An antibody Fv against a TPR repeat-containing protein from Leptolyngbya

The surface covered by the antibody was a mostly helical face of a TPR repeat-containing protein from Leptolyngbya, where arginines and aspartates lay among hydrophobic side chains. Every structure and outcome here came from computational prediction, and none was measured in an assay.

Target sequence: MNRLEQGCECCQQGEFLTAIAHFDQAIQADPTCATAWNYRGNALSGLKRYAEALRDYDQAVFLKPDYHAAWFNRGAMLTEMAAYGNAIASYDRAIQHKPDPVYLHARASIGIKQQLIFT

Starting Fv: VH: QVQLQESGPGLVAPSQSLSITCTVSGFSLTDYDVNWVRQPPGKGLEWLGMIWFNGNTYYNSALKSRLSISKDNSKSQVFLKMNSLHTDDTARYYCARTQIDIILYWGQGTTLTVSS VL: DIVLTQSPASLSASVGETVTITCRASGNIGIELAWYQQKQGKSPQLLVYYAKFLADGVPSRFSGSGSGTQYSLKINSLQPDDFGSYYCQHNGYYTYTFGGGTKLEIK

Modelled complex:
């Protein structure tokens, strides 16, 4: 089982610090692996370390601009932070690369939340 | 290396139209958004608008009626058009690429003077 | 549209001093706030992103802080190269907004 698989299993168990250690090793071995950056972003989001998670998601989409899952994860985290404008923008980039029903639903849910804030 | 270079007419009469071209290299316009920003002499930065990787455009609401942004992905060019020029449109015009949602890479800018 | 109000509009300081520039947002923008430095005759350059992270190559004497609606850029131990203009900037709902700028001049 490779470092990415080990880290993902840790995330599923809620062991986010251990997951980060595995993803750190994967990034050290290959810093151009967009998947490793995205997964470390997920683990950091799980710890509510949002600023660090945002930088990791940014690195993932920098390495792979069409990485729709990373765009989606970035949007989901921004939603949790109530940064709805930038969340919508991240979701729209995910949708442009893959019009996934999960992405479309997440994006539509923001419109409802924004209406409640401004109305 | 990411590079952006603006080219434009330099001097234009009032009421005419402006057309500025941004030529990019080191990245694909199908992957990144490009922004237009201007700066009148001695004044601050003003965001004009952007064109997304997918061709969608968004504009500064105060200038929207006079602005048009387009691109040619195959030529690596982004175009800014502004109609009904005033002397207040005299400024240095920049194109700039975001890194994600942060404007990181700027062109050198090109000066437009609007004068009779 | 979000409006960013910078304060002060201009300020004079000596080399070695510490200065703070503020940026107030008209609504909650979370941490989506950047700071740019512009030296006369040059293109703007990113200093700080996501309110607090330094861009590559930016000296640690720069620091950003804030969230929600209030943000600050602090410059410790001013150097001659630090004089110029500073702008806060927000990427919002498909639009970008710059603050009005702060001109930092040598006293």
């Amino acid at each position: 089982m490779n470092r990415l698989e080990q880290g993902c299993e840790c995330c599923q168990q809620g062991e986010f610090l251990t997951a980060i250690a595995h993803f750190d090793q994967a990034i050290q071995a290959d810093p151009t692996c967009a998947t490793a950056w995205n997964y470390r972003g997920n683990a950091l989001s799980g710890l509510k370390r949002y600023a660090e998670a945002l930088r990791d998601y940014d690195q993932a989409v920098f390495l792979k601009p069409d990485y729709h899952a990373a765009w989606f994860n970035r949007g989901a985290m921004l939603t949790e932070m109530a940064a709805y404008g930038n969340a919508i923008a991240s979701y729209d980039r995910a949708i442009q690369h893959k019009p996934d029903p999960v992405y479309l639903h997440a994006r539509a849910s923001i419109g409802i939340k924004q209406q409640l804030i401004f109305t | 290396q990411v590079q952006l270079q603006e080219s434009g007419p330099g001097l234009v009469a009032p009421s005419q139209s402006l057309s500025i071209t941004c030529t990019v290299s080191g990245f694909s316009l199908t992957d990144y958004d490009v922004n237009w920003v201007r700066q009148p002499p001695g004044k601050g930065l003003e965001w004009l608008g952007m064109i997304w990787f997918n061709g969608n455009t968004y504009y500064n609401s105060a200038l929207k009626s006079r602005l048009s942004i387009s691109k040619d992905n195959s030529k690596s060019q982004v175009f800014l058009k502004m109609n009904s020029l005033h002397t207040d449109d005299t400024a240095r015009y920049y194109c700039a690429r975001t890194q994600i949602d942060i404007i990181l890479y700027w062109g050198q800018g090109t000066t437009l003077t609007v004068s009779s | 549209d979000i409006v960013l109000t910078q304060s002060p509009a201009s300020l004079s300081a000596s080399v070695g001093e510490t200065v703070t520039i503020t940026c107030r947002a008209s609504g909650n923008i979370g941490i989506e706030l950047a700071w740019y430095q512009q030296k006369q005759g040059k293109s703007p350059q990113l200093l700080v992103y996501y309110a607090k992270f330094l861009a590559d190559g930016v000296p640690s004497r720069f620091s950003g802080s804030g969230s929600g609606t209030q943000y600050s850029l602090k410059i410790n131990s001013l150097q001659p190269d630090d004089f110029g203009s500073y702008y806060c900037q927000h990427n919002g709902y498909y639009t970008y907004t710059f603050g009005g700028g702060t001109k930092l001049e040598i006293k």

H: and L: mark the antibody's heavy and light chains, each numbered sequentially; unprefixed residues belong to the target. Each mutant was made from, and compared with, the parent sequence, meaning the best design up to that point.

(1) The swap H:I100V shortened a CDR-H3 isoleucine that lay against Asp58, Val61, Trp71 and Arg74. Predicted binding was essentially unchanged, and the isoleucine stayed. Valine lost touch with Arg74 but kept the other neighbors, so a smaller branched hydrophobe apparently sufficed.

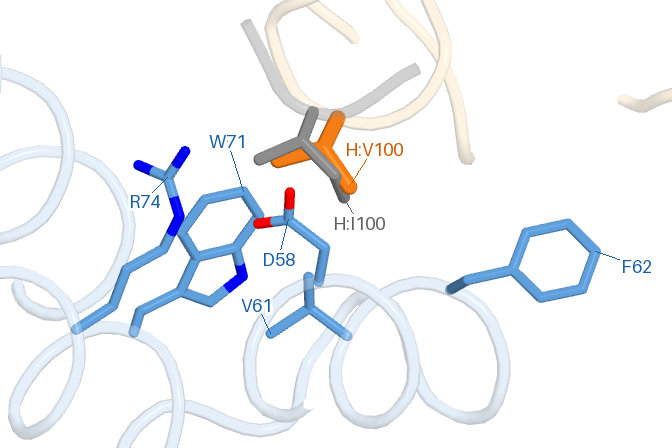
H:I100V near Asp58, Val61, Phe62, Trp71 and Arg74, with the old side chain gray, the new one orange and target residues blue. The close-ups each come from a single predicted structure, whose polar contacts are dashed; the text goes by what most predictions agree on, which may be fewer bonds.

(2) H:D31K reversed the charge of a CDR-H1 aspartate resting on Pro65. The mutant came out behind in the prediction. Its placement on the target was uncertain, and the original proline contact offered no clear explanation.

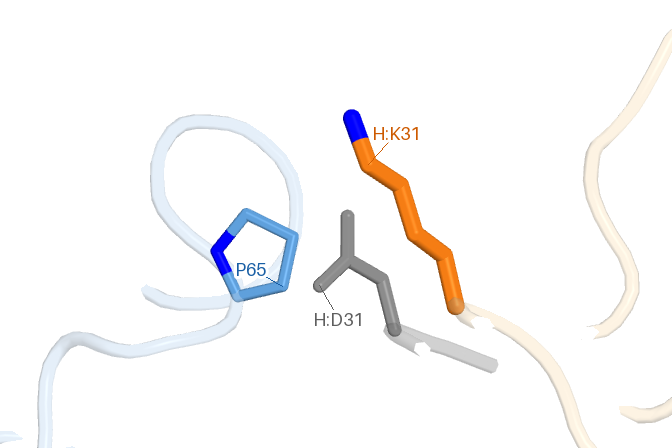
H:D31K beside Pro65.

(3) H:D33G removed the CDR-H1 carboxylate paired with Arg93, while H:N54L replaced a CDR-H2 amide hydrogen-bonded to Gln96. Together they were expected to reduce affinity. No reliable complex emerged. Neither new residue could supply the old polar interaction, but their separate costs were unknown.

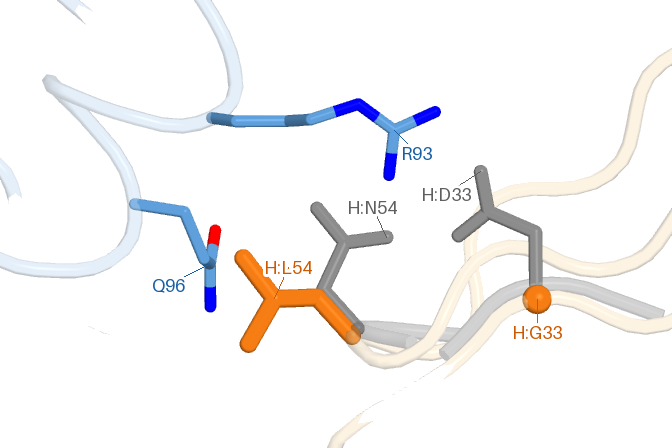
H:D33G and H:N54L laid onto the parent's pose, with Arg93 and Gln96.

(4) L:Y50P replaced a CDR-L2 tyrosine that lay on Leu54 and Asp58 and hydrogen-bonded to Asp58 and Arg74. It came with L:Y94R, at a CDR-L3 tyrosine touching Ile88 and hydrogen-bonded to Asp92 and Arg107. Predicted binding was much weaker, and the model could not settle on a pose. Losing both rings with their hydroxyls was a plausible cause; proline may also have distorted its loop.

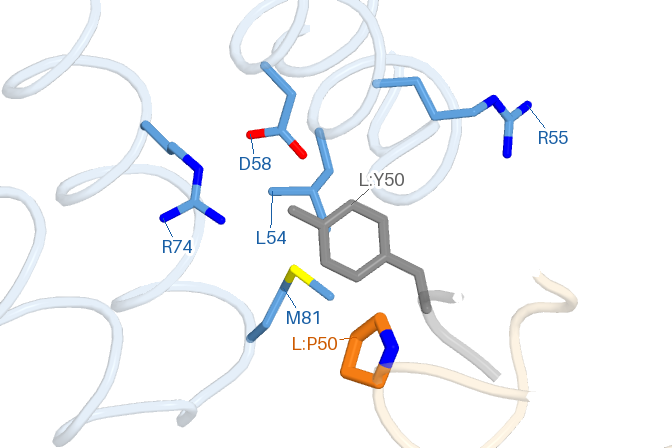
L:Y50P with Leu54, Arg55, Asp58, Arg74 and Met81.

(5) H:D33W, made alone, put a bulky indole in place of the aspartate paired with Arg93. This swap was predicted to impair binding severely. With no dependable pose, the reason had to be inferred: like glycine earlier, tryptophan could not form the salt bridge, and its size may have added crowding.

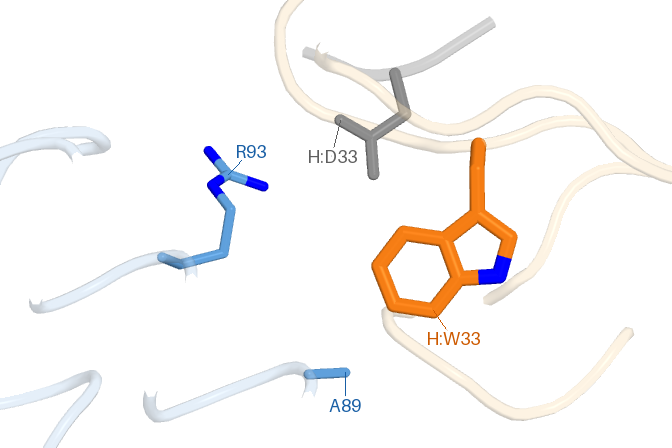
H:D33W near Ala89 and Arg93.

(6) L:N91I changed a CDR-L3 residue linked to Asn86 by a backbone hydrogen bond, and L:Y94G removed the side chain that met Ile88, Asp92 and Arg107. The modelled interaction got weaker, and the binding geometry was unresolved. Since a backbone bond can survive a swap, the missing tyrosine was the more obvious suspect, though this pair could not establish that.

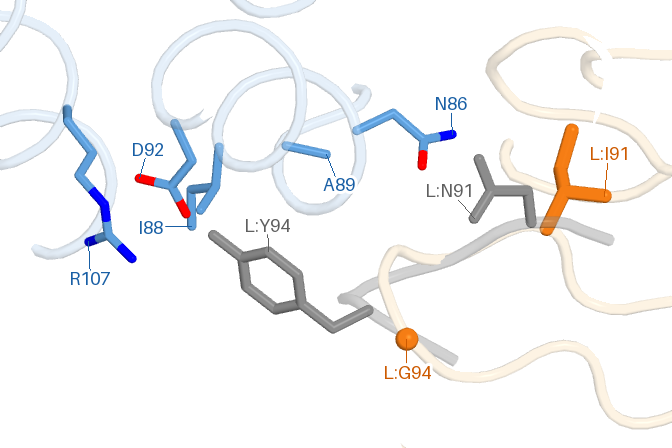
L:N91I and L:Y94G with Asn86, Ile88, Ala89, Asp92 and Arg107.

(7) H:Q99M exchanged a CDR-H3 glutamine lying against Phe62 for a nonpolar side chain of similar length. The prediction came out level, so glutamine remained. Methionine met the same ring, suggesting that this contact needed reach more than an amide.

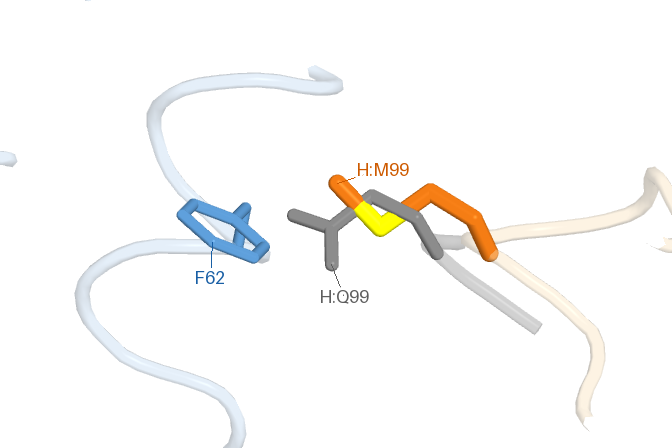
H:Q99M against Phe62.

(8) H:D101H replaced the CDR-H3 aspartate that formed a salt bridge with Arg74 and a hydrogen bond with Asn86. Alongside it, L:N91T altered the residue with a backbone bond to Asn86. Predicted binding was weaker, with no trustworthy arrangement of the chains. Histidine would be a poor partner for arginine, although either swap could have contributed.

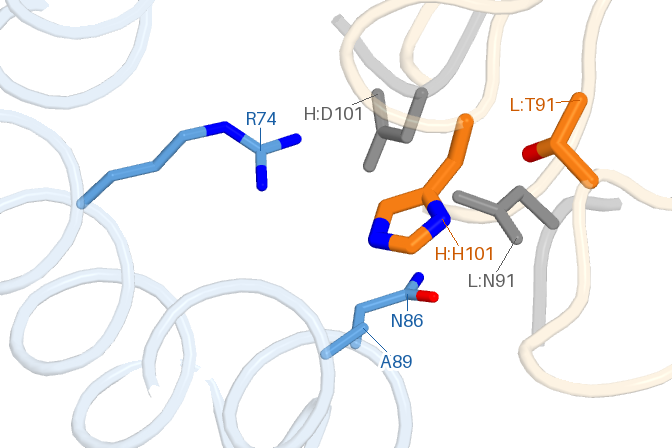
H:D101H and L:N91T near Arg74, Asn86 and Ala89.

(9) L:Y93V substituted a small branched side chain for the CDR-L3 ring covering Gly85, Ile88 and Gln114. This was expected to reduce affinity. The new contacts could not be assigned, but valine was probably too short to span that patch. After these mutants, the starting Fv was still the parent sequence.

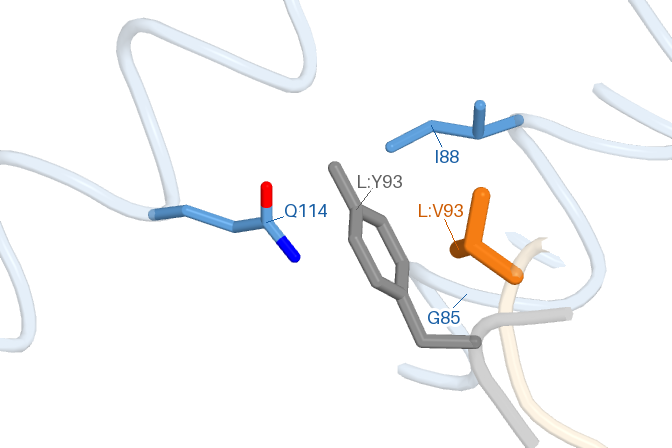
L:Y93V with Gly85, Ile88 and Gln114.

(10) L:G30N added a side chain to a CDR-L1 position that had no consistent target contact. The mutant came out ahead in the prediction and became the parent sequence. L:Asn30 only grazed Ala82, Ala83, Tyr84 and Ile117, but the antibody shifted. L:Glu32 gained hydrogen bonds to the backbone of Gly85 and Asn86, and L:Tyr50 reached Leu78, while H:Gln99 left Phe62, H:Ile100 left Val61 and L:Ile31 left Met81. The benefit probably came from this reseating.

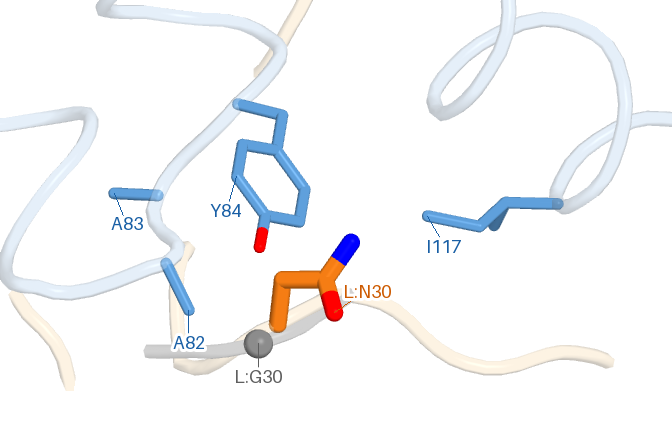
L:G30N with Ala82, Ala83, Tyr84 and Ile117, the old binder laid onto the new pose.

(11) H:F53Q put an amide in place of a CDR-H2 ring lying on Arg93 and Gln96. Predicted binding hardly moved, and the swap was not kept. Glutamine merely brushed both residues, while H:Tyr32 picked up Phe62. The ring therefore seemed dispensable.

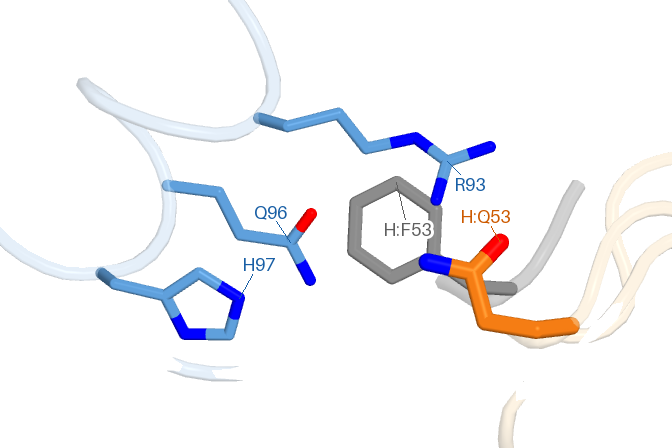
H:F53Q near Arg93, Gln96 and His97.

(12) L:N28F introduced an aromatic ring where a CDR-L1 asparagine had just skimmed Ile117. The modelled interaction got much stronger, making this the new parent sequence. L:Phe28 made only light contact with Met81 and Ala82, too little to explain the gain. The pose moved again: H:Trp52 gained contact with Asp92 and Arg93, and H:Asn54 a hydrogen bond to Gln96. Meanwhile L:Glu32 lost a hydrogen bond to Asn86, and L:Tyr50 left Leu78 and Met81. The effect was probably indirect.

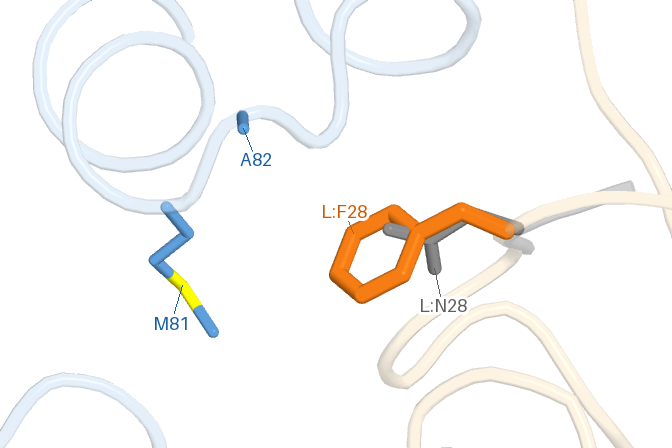
L:N28F with Met81 and Ala82, the old binder laid onto the new pose.

(13) H:F53L trimmed the ring on Arg93 and Gln96, while L:F53D made an acid of the CDR-L2 phenylalanine resting on Ala51 and Arg55. The pair was predicted to improve binding, and both swaps entered the parent sequence. H:Leu53 touched its neighbors only lightly, whereas L:Asp53 formed a salt bridge with Arg55. H:Ile100 also gained contact with Val61 and Arg74, and L:Tyr94 with Asp92. The new charge pair was an attractive explanation, but neither swap was tried alone.

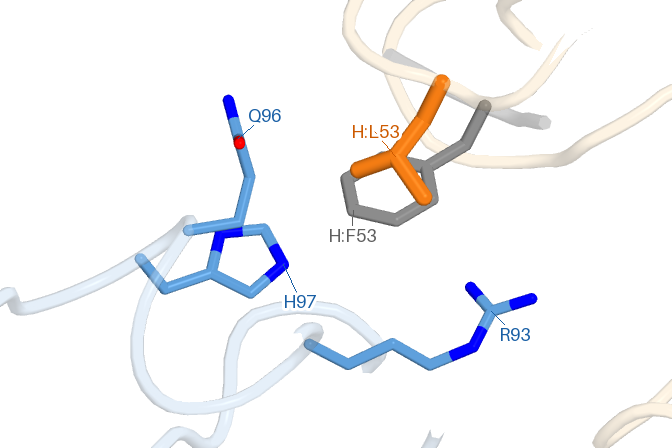
H:F53L near Arg93, Gln96 and His97.

(14) H:I100Y enlarged the residue seated among Asp58, Val61, Trp71 and Arg74. L:E32Q neutralized the CDR-L1 glutamate that touched Ala83 and hydrogen-bonded to Asn86 and to the Gly85 and Asn86 backbone. This mutant came out far behind in the prediction and was discarded. H:Tyr100 kept Asp58 and Val61, reached Phe62 and made a backbone hydrogen bond with Arg74, but lost Trp71. L:Gln32 still touched Asn86, without any of the hydrogen bonds. H:Tyr32 gained Pro65, while L:Tyr93 left Tyr84 and Gln114. The lost polar network, a poorly fitting ring, or both may have been responsible.

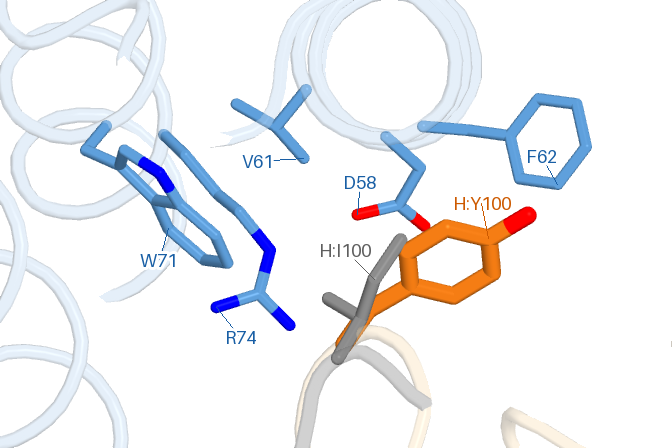
H:I100Y with Asp58, Val61, Phe62, Trp71 and Arg74.

(15) H:L53E placed an acid where leucine had brushed Arg93 and Gln96, and L:Y50T removed the tyrosine that lay on Leu54 and bonded to Asp58 and Arg74. Predicted binding was far weaker, so the parent sequence stood. H:Glu53 did form a salt bridge with Arg93 and a hydrogen bond with Gln96, which H:Asn54 also touched. However, L:Thr50 made no lasting contact, the L:Asp53 bridge to Arg55 vanished, H:Ile100 left Trp71 and L:Tyr93 left Tyr84. Losing the tyrosine probably outweighed the new bonds, consistent with the earlier proline mutant, though both carried a second swap.

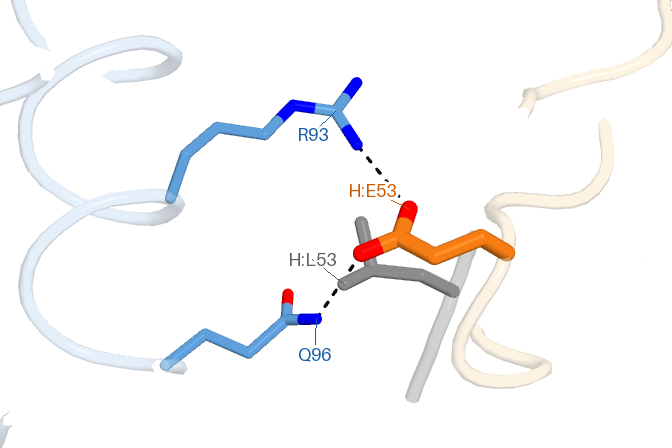
H:L53E with Arg93 and Gln96.

The best design was mutant 13, carrying L:G30N, L:N28F, H:F53L and L:F53D. It had a confidently modelled interface and came out far ahead of the starting Fv in the prediction.

Final Fv: VH: QVQLQESGPGLVAPSQSLSITCTVSGFSLTDYDVNWVRQPPGKGLEWLGMIWLNGNTYYNSALKSRLSISKDNSKSQVFLKMNSLHTDDTARYYCARTQIDIILYWGQGTTLTVSS VL: DIVLTQSPASLSASVGETVTITCRASGFINIELAWYQQKQGKSPQLLVYYAKDLADGVPSRFSGSGSGTQYSLKINSLQPDDFGSYYCQHNGYYTYTFGGGTKLEIK

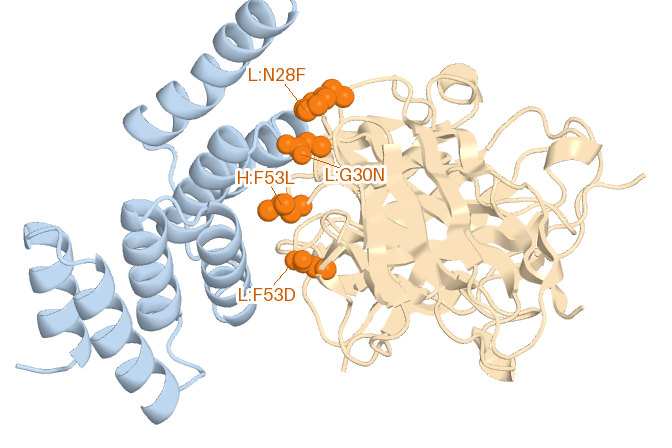
The final complex, with the target pale blue, the binder pale orange and side chains that differ from the start as orange spheres.

For this target, the predictions favored acids opposite the arginines: H:Asp33 at Arg93, H:Asp101 at Arg74 and Arg93, and L:Asp53 at Arg55. They also favored tyrosines that combined packing with hydrogen bonding: L:Tyr50 at Leu54, Asp58 and Arg74, L:Tyr93 from Tyr84 across to Gln114, and L:Tyr94 at Ala89 and Asp92. H:Trp52 covered Asp92, Arg93 and Gln96, and a compact branched hydrophobe suited H:100, beside Val61 and Trp71.

Near the target's Met81 to Asn86 stretch, the models preferred L:Glu32 as a hydrogen-bond acceptor, L:Asn30, which ended up bonded to the Met81 backbone, and L:Phe28, despite its slight contact. H:53 and H:99 tolerated some variation. The changes to avoid, on these predictions, were lysine at H:31, loss of the interface acids or tyrosines, and added bulk at H:33 or possibly H:100. The evidence was clearest for H:Asp31, H:Asp33 and L:Tyr93, each of which was changed on its own.